# Side-chain preferences of an antibody interface with Vps25

A lysine on a helix of vacuolar protein-sorting-associated protein 25 (Vps25) from Dictyostelium discoideum marks the site examined here. The starting antibody Fv surrounds it with aromatic, polar and acidic side chains.

Target sequence: MSNQVFQFPPYYHKEPFFTIQPILNTRKKQFQMWQDLILQYCRYYKIYELDINESIKSNSVLFNNEKINRKLSREALKSIIDDIIENGFAEWVDKEKEKEKEKDKDNNNNNRVLIMWRKPDEWASLIYKWVADCGLLNTVLTVWEIQNGDDSKKQEFHQLNTTILMKSLKVLEKQSKCQTFSQDENVGVKFFSI

Starting design: VH: QVQLQESGPGLVKPSETLSLTCTVSGGSISWYWWTWIRQPPGKGLEWIGYIYTTGETEYNPSLKSRATISVDTSKNQFSLKLSSVTAADTAVYYCARQKIYHNPYGWSDAFDIWGQGTLVTVSS VL: AIQMTQSPSSLSASVGDRVTITCRASQGIRNYLGWYQQKPGKAPKLLIYAASSLQSGVPSRFAGRGSGTDFTLTISSLQPEDFATYYCLQWYNYPYTFGQGTKVEIK

Here is the predicted structure of the unmutated complex.
């Protein structure tokens, strides 16, 4: 299998895929397909955030099929993203800041979306297993070492988005598998044996 | 070629849970809506619901409170659980693949592959 | 839910006859309709999708027509193997609903 370029499914080359379907039945299926495609594409390229405005302006190949001259409108993309968020696979970044800052505008300046093609609990399991396998239980690691250190270089969570990493550590804290603490601008974490 | 086969108990007691599995062979479970449809003896067909490969579901409102459809992509299977069954739930249960056809009018939809069906009798 | 009403409920015809089965939707469903054939003891088989498009492997004597609320399935020259019950299905909106069926018997 060639992994140099993401292979789009056949329905990406069908014009109706890019137009919000007026009938509820077909629109639900269309949104299921778009969610599946967006999550697979982001997983393939290790994309953790999408910028809606930039995606539209740059004619991102995910949302713009030049071969058939079709692209998602901004309204369509927002509707699809809202559905992905409702299903628990994405969330708006900086939503509360944008809300307070842009009162005179329509309060929908939400533009950056976190894409969780692997959920925090799944990342948490990978991180904890690695810590245990490396004999690092009951020691302190920095968040930077987990994310960027030489010892994590071959792990799937290497260079993981910081927001997702912190969410994943919160999952482990709720399970009593780690404790985070701050000193200055650094975050340390101690992982416990269970 | 792609084939679907239902499996599960043929007899279920009232108030218990009916549980069926559909095994998909000869093809991938990806990119389809996997569907359950039933037919009481001598009667018509009733759509129960579907599951898309990634877990999204839709159910017939008449059964939604009692029905659960799930998918196991590692086994290439999907399943139906129907709780609190009564004699009215006696039927031949079919699994089916829902395929999207693209034509000049846009999206089209059909059940292009069906299992053989399995009779489930609800009786004490 | 969208109700699908088929007529007739049953019919008898001779080999070679032209047979027409109708299906009426309780509201407009555009061309979001399929036709299925079911022989005794077997699973339904797709004949027609999108109201008029013939499924691969289905004999050309089967034809679907209609849009909106009124649909027909026609068998132009009935064959012995066409003894079956025929169902229409709407997939316009949830829940998907079948017609009650039309039983075709060969004299």
């Amino acid at each position: 299998m060639s992994n140099q370029v993401f292979q789009f499914p056949p329905y990406y080359h069908k014009e109706p895929f890019f137009t919000i379907q007026p009938i509820l039945n077909t629109r639900k299926k269309q949104f299921q397909m778009w969610q599946d495609l967006i999550l697979q594409y982001c997983r393939y390229y290790k994309i953790y955030e999408l910028d809606i405005n930039e995606s539209i302006k740059s004619n991102s190949v995910l949302f713009n099929n030049e071969k058939i001259n079709r692209k998602l409108s901004r309204e369509a993309l927002k509707s699809i993203i809202d559905d992905i968020i409702e299903n628990g696979f994405a969330e708006w970044v900086d939503k509360e800041k944008e809300k307070e800052k842009e009162k005179d505008k329509d309060n929908n300046n939400n533009n950056r979306v976190l894409i969780m093609w692997r959920k925090p609990d799944e990342w948490a399991s990978l991180i904890y297993k690695w810590v245990a396998d490396c004999g690092l239980l009951n020691t302190v690691l920095t968040v930077w070492e987990i994310q960027n250190g030489d010892d994590s270089k071959k792990q799937e969570f290497h260079q993981l988005n910081t927001t997702i990493l912190m969410k994943s550590l919160k999952v482990l804290e709720k399970q009593s598998k780690c404790q985070t603490f701050s000193q200055d601008e650094n975050v340390g974490v101690k992982f416990f044996s269970i | 070629q792609v084939q679907l086969q239902e499996s599960g108990p043929g007899l279920v007691k009232p108030s218990e849970t009916l549980s069926l599995t559909c095994t998909v062979s000869g093809g991938s479970i990806s990119w389809y809506w996997w569907t359950w449809i039933r037919q009481p003896p001598g009667k018509g067909l009733e759509w129960i619901g579907y599951i898309y490969t990634t877990g999204e579901t839709e159910y017939n409102p008449s059964l939604k409170s009692r029905a659960t459809i799930s998918v196991d992509t590692s086994k290439n299977q999907f399943s139906l659980k129907l709780s609190s069954v009564t004699a009215a739930d006696t039927a031949v249960y079919y699994c089916a693949r829902q395929k999207i056809y693209h034509n000049p009018y846009g999206w089209s939809d059909a059940f292009d592959i069906w299992g053989q069906g399995t009779l489930v009798t609800v009786s004490s | 839910a969208i109700q699908m009403t088929q007529s007739p409920s049953s019919l008898s015809a001779s080999v070679g006859d032209r047979v027409t089965i109708t299906c009426r939707a309780s509201q407009g469903i555009r061309n979001y309709l399929g036709w299925y054939q079911q022989k005794p003891g077997k699973a339904p088989k797709l004949l027609i999708y999108a109201a008029s498009s013939l499924q691969s492997g289905v004999p050309s004597r089967f034809a679907g027509r209609g849009s909106g609320t009124d649909f027909t399935l026609t068998i132009s020259s009935l064959q012995p193997e066409d003894f079956a019950t025929y169902y229409c299905l709407q997939w316009y909106n949830y829940p998907y609903t079948f017609g009650q069926g039309t039983k075709v018997e060969i004299k």

Antibody residues carry the prefix H: or L: for the heavy or light chain, and unprefixed residues belong to the target. Numbering is sequential along each chain. The lysine is Lys29, and its helix also presents Lys28, Gln32, Met33 and Asp36, with Tyr11, Lys14 and Glu15 lying nearby. All structures and binding outcomes are computational predictions, not measurements.

## 1. Variant H:E58K

In the starting design, H:Glu58 of CDR-H2 forms a salt bridge with Lys28, and H:E58K reverses its charge. Predicted affinity falls, so the starting design is kept. The variant cannot be placed reliably on the target, but a likely cause is that an attractive pair gives way to facing positive charges.

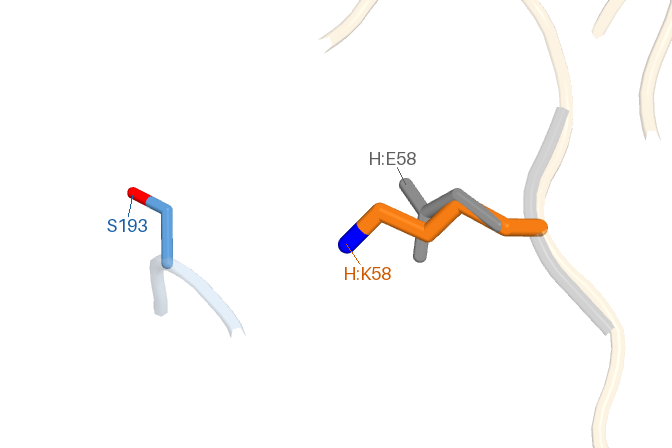
H:E58K and target Ser193, with the earlier binder overlaid on the variant's pose; close-ups show the old side chain in gray, the new in orange and target residues in blue. The close-ups each come from a single predicted structure, whose polar contacts are dashed; the discussion ignores those that don't recur across predictions.

## 2. Variant H:T54S/H:H102K

H:T54S removes a methyl group from a CDR-H2 threonine resting against Asp36, while H:H102K replaces a CDR-H3 histidine that lies against Tyr11 and Lys14. The pair gives a predicted gain and becomes the best design so far.

H:Lys102 forms a salt bridge with Glu15, and H:Ser54 only grazes Asp36. Elsewhere, H:Tyr52 meets Met33 and the H:Trp107 backbone hydrogen-bonds to Gln21, although L:Tyr32 leaves Thr26. The new charge pair is a plausible contributor, but the effects of the two mutations cannot be separated.

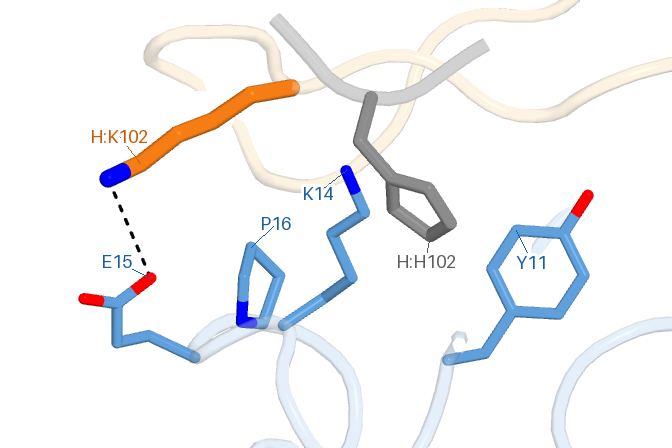
H:H102K with target Tyr11, Lys14, Glu15 and Pro16.

## 3. Variant H:W31M/H:S54T

H:Trp31 of CDR-H1 spreads across Pro9, Tyr11, Asp36, Leu37 and Gln40. H:W31M exchanges it for methionine, and H:S54T restores threonine beside Asp36. The variant scores far below the best design so far and is set aside. No dependable binding geometry emerges. A slender, flexible methionine probably cannot cover the surface that the indole does, though the threonine may share responsibility.

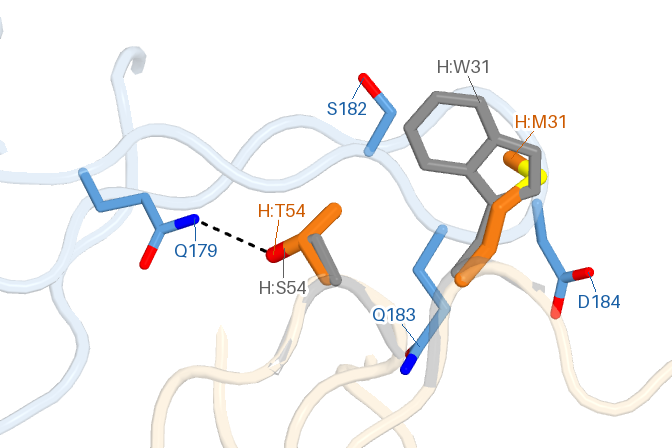
H:W31M/H:S54T with target Gln179, Ser182, Gln183 and Asp184, the earlier binder overlaid on the variant's pose.

## 4. Variant H:S54T/H:I100E

Here H:S54T, at the fringe of Asp36, accompanies H:I100E, which puts an acid in place of a CDR-H3 isoleucine that brushes Tyr11. Predicted affinity is essentially unchanged, and neither mutation is retained.

The antibody sits differently on the target, with H:Glu100 pairing with Lys14 and lying against Met33, while H:Thr54 has no persistent partner. The new salt bridge may merely offset what the rearrangement costs.

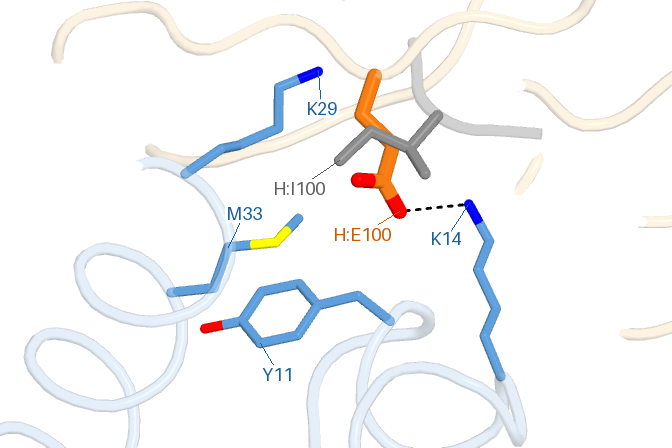
H:I100E with target Tyr11, Lys14, Lys29 and Met33.

## 5. Variant H:Y32I/H:S54T

H:Tyr32 of CDR-H1 makes only glancing contact with Tyr11, as H:Ser54 does with Asp36. Replacing both through H:Y32I/H:S54T brings a large predicted loss, and the variant is dropped.

Its placement is uncertain, and such light contacts do not explain so steep a fall. Since H:S54T is tolerated in variant 4, suspicion rests on the loss of the tyrosine, whose ring may support the loop that presents H:Trp31.

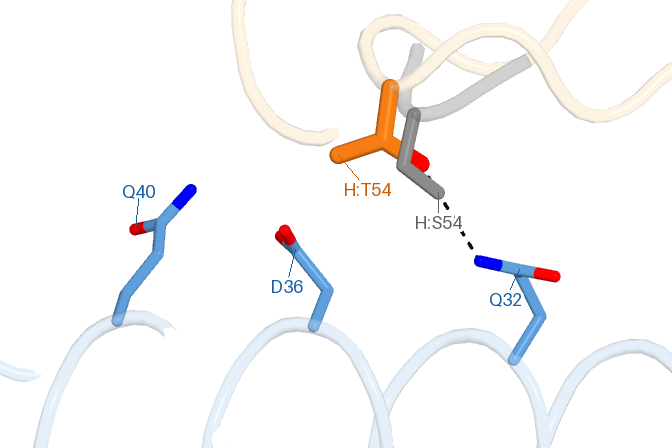
H:S54T with target Gln32, Asp36 and Gln40.

## 6. Variant H:K99E

H:K99E reverses the charge of a CDR-H3 lysine that just reaches Tyr11. Predicted affinity rises sharply, making this the best design so far.

H:Glu99 forms a salt bridge with Lys14, while H:Tyr32 settles against Pro10 and H:Tyr52 against Tyr11. As the only mutation, H:K99E takes the credit. It probably both removes a positive charge from the neighborhood of Lys14 and supplies a complementary one.

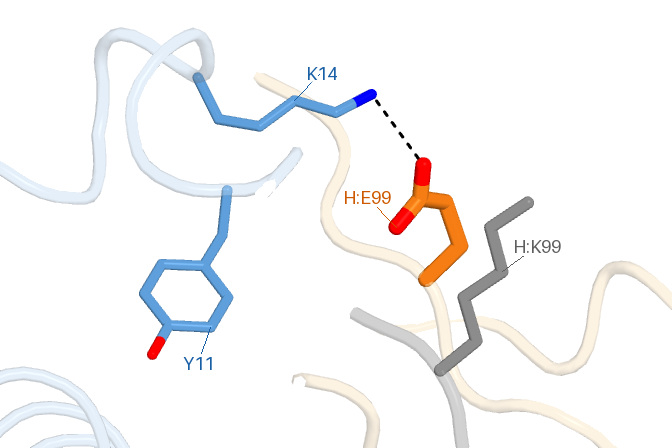
H:K99E with target Tyr11 and Lys14.

## 7. Variant H:W33F/H:Q98W

H:Trp33 of CDR-H1 lies over Lys29, Gln32 and Met33, and H:Gln98 of CDR-H3 lightly touches Lys29. H:W33F/H:Q98W shrinks the first side chain and enlarges the second. The combination is computed to be strongly unfavorable and is not carried forward.

H:Phe33 keeps Lys29 and Met33 but loses Gln32, and H:Trp98 rests against Lys29. CDR-H2 gains hydrogen bonds to Gln32 and Gln35, yet H:Tyr32, H:Tyr50 and H:Tyr52 lose their packing against Pro10, Lys29 and Gln32, respectively. Redistributing bulk around the lysine may unsettle these neighboring rings.

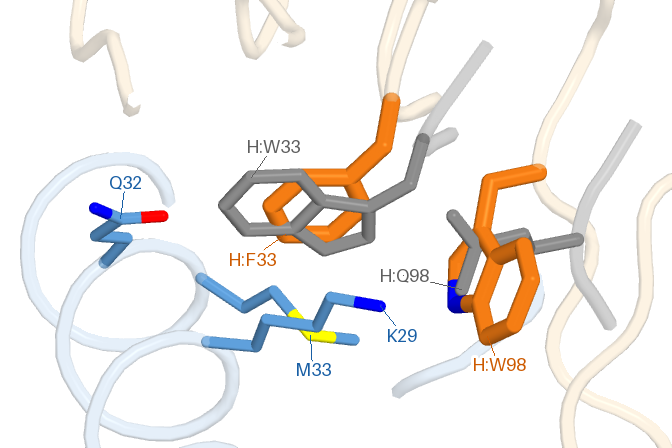
H:W33F/H:Q98W with target Lys29, Gln32 and Met33.

## 8. Variant H:G106V/L:N93A

H:G106V adds a branched side chain where CDR-H3 skims Pro16 and Gln21, and L:N93A removes a CDR-L3 amide that hydrogen-bonds to Asn25. The result is a predicted loss, so both are discarded.

H:Val106 engages the target no more closely than glycine, and L:Ala93 cannot keep the hydrogen bond. H:Glu58 gains a salt bridge to Lys28 and H:Tyr105 reaches Gln21 and Arg70, but contacts with Pro10 and Gln32 are lost. Either the missing amide or strain from replacing a loop glycine could be responsible.

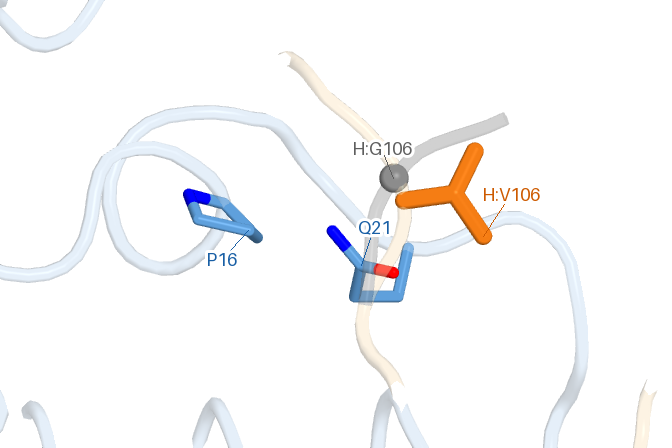
H:G106V with target Pro16 and Gln21.

## 9. Variant H:Q98D/H:W107M

Within CDR-H3, H:Q98D places an acid where glutamine grazes Lys29, and H:W107M replaces an indole nestled among Pro16, Phe17, Gln21, Thr26, Gln30 and Met33. The variant scores level with the best design so far, which stays in place.

H:Asp98 forms a salt bridge with Lys29, and H:Met107 preserves the tryptophan's contacts except that with Phe17. Better charge pairing may cancel poorer packing, or both changes may matter little.

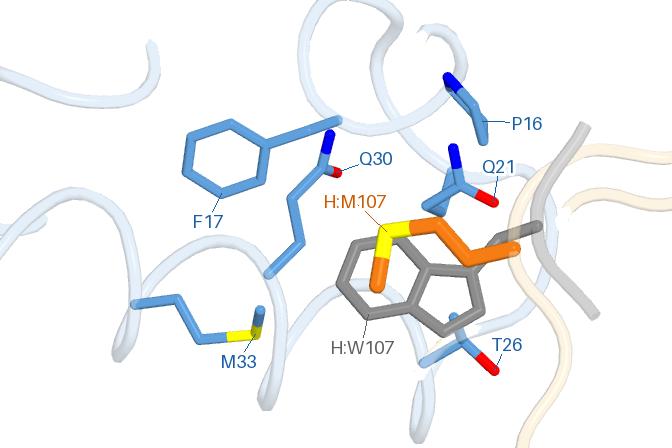
H:W107M with target Pro16, Phe17, Gln21, Thr26, Gln30 and Met33.

## 10. Variant H:W33Y/H:Q98E

H:W33Y substitutes a phenol for the indole over Lys29, Gln32 and Met33, while H:Q98E turns the amide near Lys29 into a carboxylate. A slight predicted gain follows, and this variant becomes the best design so far.

H:Tyr33 still contacts Lys29 and Met33 and adds a hydrogen bond to the Lys29 backbone, while H:Glu98 pairs with the lysine's charge. Both interactions suit this residue, although neither is isolated here. Lost packing, between position H:33 and Gln32 and between H:Tyr52 and Tyr11, may limit the benefit.

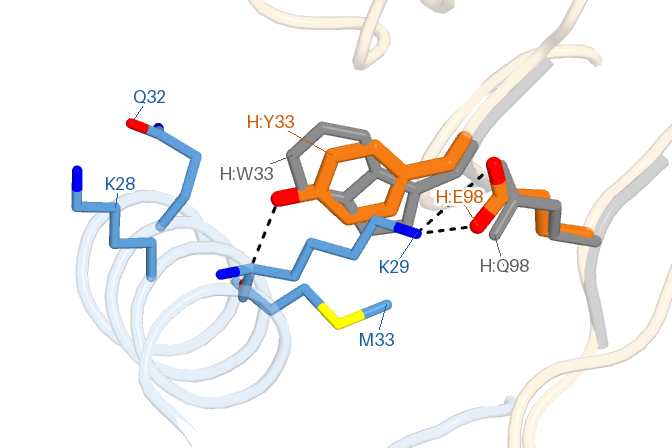
H:W33Y/H:Q98E with target Lys28, Lys29, Gln32 and Met33.

## 11. Variant H:Y33D

H:Y33D trades that tyrosine, with its hydrogen bond and its packing against Lys29 and Met33, for a short acid. Predicted affinity falls slightly, and the tyrosine stays.

H:Asp33 forms a salt bridge with Lys29 but does not reach Met33, and H:Lys102 and H:Trp107 lose contact with Pro16. With H:Glu98 and H:Asp109 already serving Lys29, another carboxylate probably does not quite repay the loss of the ring.

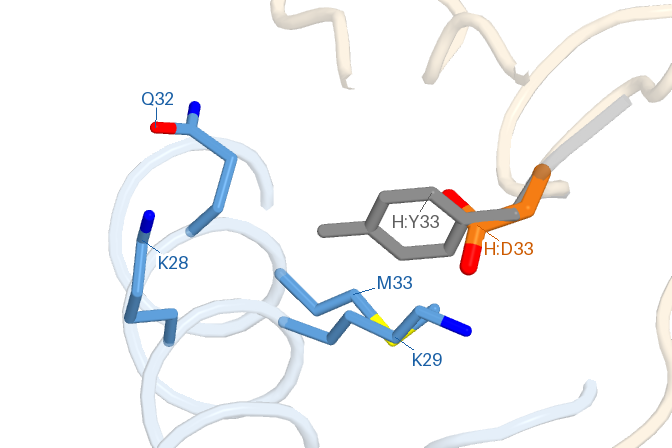
H:Y33D with target Lys28, Lys29, Gln32 and Met33.

## 12. Variant H:I100W

In the best design so far, H:Ile100 sits against Lys14 and Met33. Enlarging it through H:I100W leaves predicted affinity about the same, and isoleucine is kept. H:Trp100 retains those partners, extends to Lys29 and Gln30, and hydrogen-bonds to Lys14 through its backbone. The position apparently has room for bulk, but the contacts do not explain why the larger footprint brings no advantage.

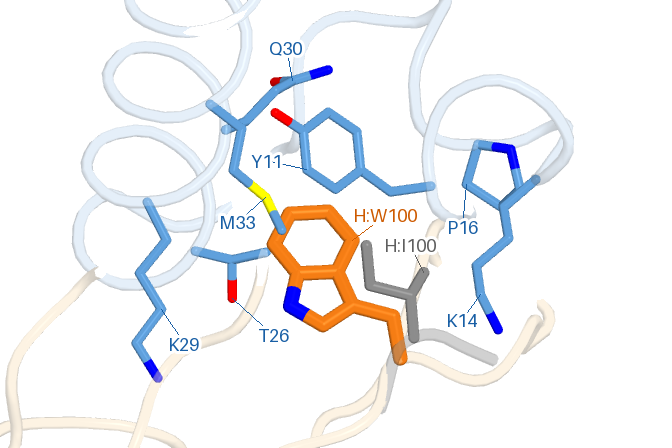
H:I100W with target residues including Lys14, Lys29, Gln30 and Met33.

## 13. Variant H:Y33W/H:E99G

H:Y33W returns tryptophan to the position over Lys29 and Met33, and H:E99G removes the side chain paired with Lys14. Together they are computed to be unfavorable, and neither is adopted.

The binding geometry shifts, bringing H:Trp33 against Lys14 and leaving H:Gly99 without a lasting contact. Loss of the salt bridge is the likelier cause, given that variant 6 accommodates tryptophan at H:33, but that remains an inference.

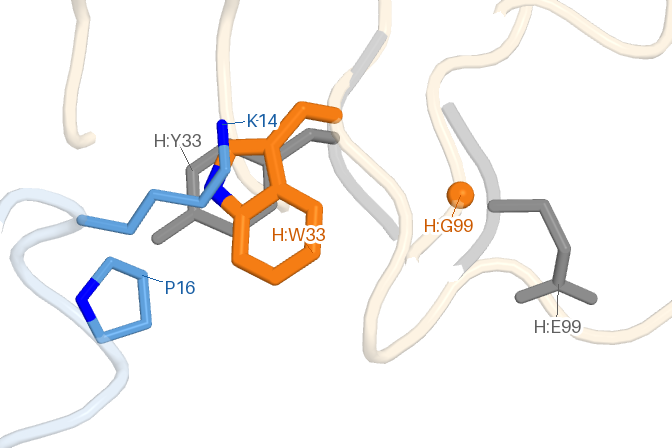
H:Y33W/H:E99G with target Lys14 and Pro16, the earlier binder overlaid on the variant's pose.

## 14. Variant H:E56N/H:I100E

H:E56N neutralizes a CDR-H2 glutamate lying against Gln32, while H:I100E replaces the isoleucine touching Lys14 and Met33 with an acid. The variant scores below the best design so far and is not kept.

H:Asn56 hydrogen-bonds to Gln32, and H:Glu100 pairs with Lys29 while still touching Met33. H:Tyr101 moves against Tyr11, Lys14 and Pro16, but the salt bridges from H:Glu99 to Lys14 and from H:Lys102 to Glu15 disappear. The added acid may draw CDR-H3 toward Lys29 at their expense, though H:E56N could also contribute.

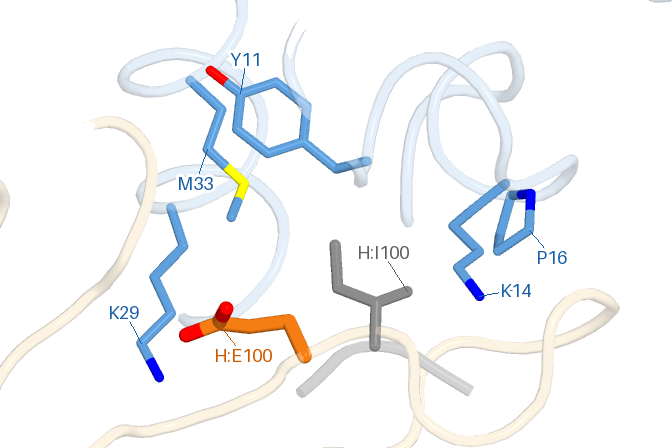
H:I100E with target Tyr11, Lys14, Pro16, Lys29 and Met33.

## What the predictions favor

The best design overall is variant 10, which carries H:W33Y/H:T54S/H:Q98E/H:K99E/H:H102K. It scores far above the start, and its interface is modelled with confidence.

Final design: VH: QVQLQESGPGLVKPSETLSLTCTVSGGSISWYYWTWIRQPPGKGLEWIGYIYTSGETEYNPSLKSRATISVDTSKNQFSLKLSSVTAADTAVYYCAREEIYKNPYGWSDAFDIWGQGTLVTVSS VL: AIQMTQSPSSLSASVGDRVTITCRASQGIRNYLGWYQQKPGKAPKLLIYAASSLQSGVPSRFAGRGSGTDFTLTISSLQPEDFATYYCLQWYNYPYTFGQGTKVEIK

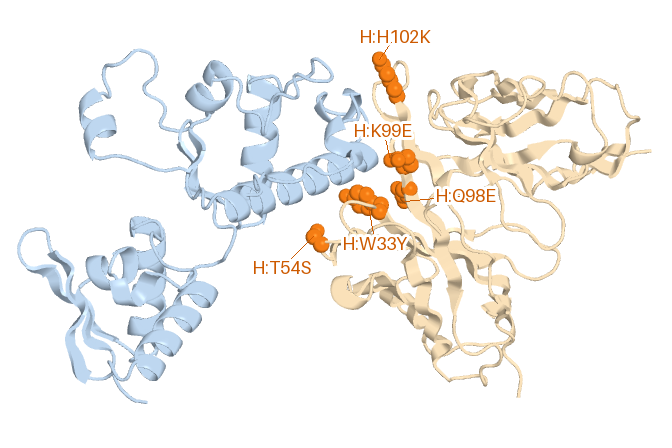
The whole final complex, with the target pale blue, the binder pale orange and side chains that differ from the start as orange spheres.

The predictions favor a CDR-H3 whose charges complement the target's. The clearest case is glutamate at H:99, opposite Lys14. Lysine at H:102 for Glu15 and glutamate at H:98 for Lys29 have support only from paired mutations, while H:Asp109 also meets Lys29 but is never varied.

Aromatic residues provide most of the modelled packing: H:Trp31 across the patch around Tyr11 and Leu37, H:Tyr32 on Pro10, H:Tyr33 and H:Tyr52 along the Lys29 helix, and H:Trp107 between Pro16 and Met33, where methionine may also serve. Light-chain tyrosines cover Ile23 and Asn25, and H:100 accepts either isoleucine or tryptophan.

The predictions disfavor lysine at H:58 near Lys28, and further acids aimed at Lys29 bring no gain. With less certainty, because the mutations come in pairs, they also argue against removing the rings at H:31 and H:32, adding bulk at H:98 or H:106, and giving up the amide of L:Asn93.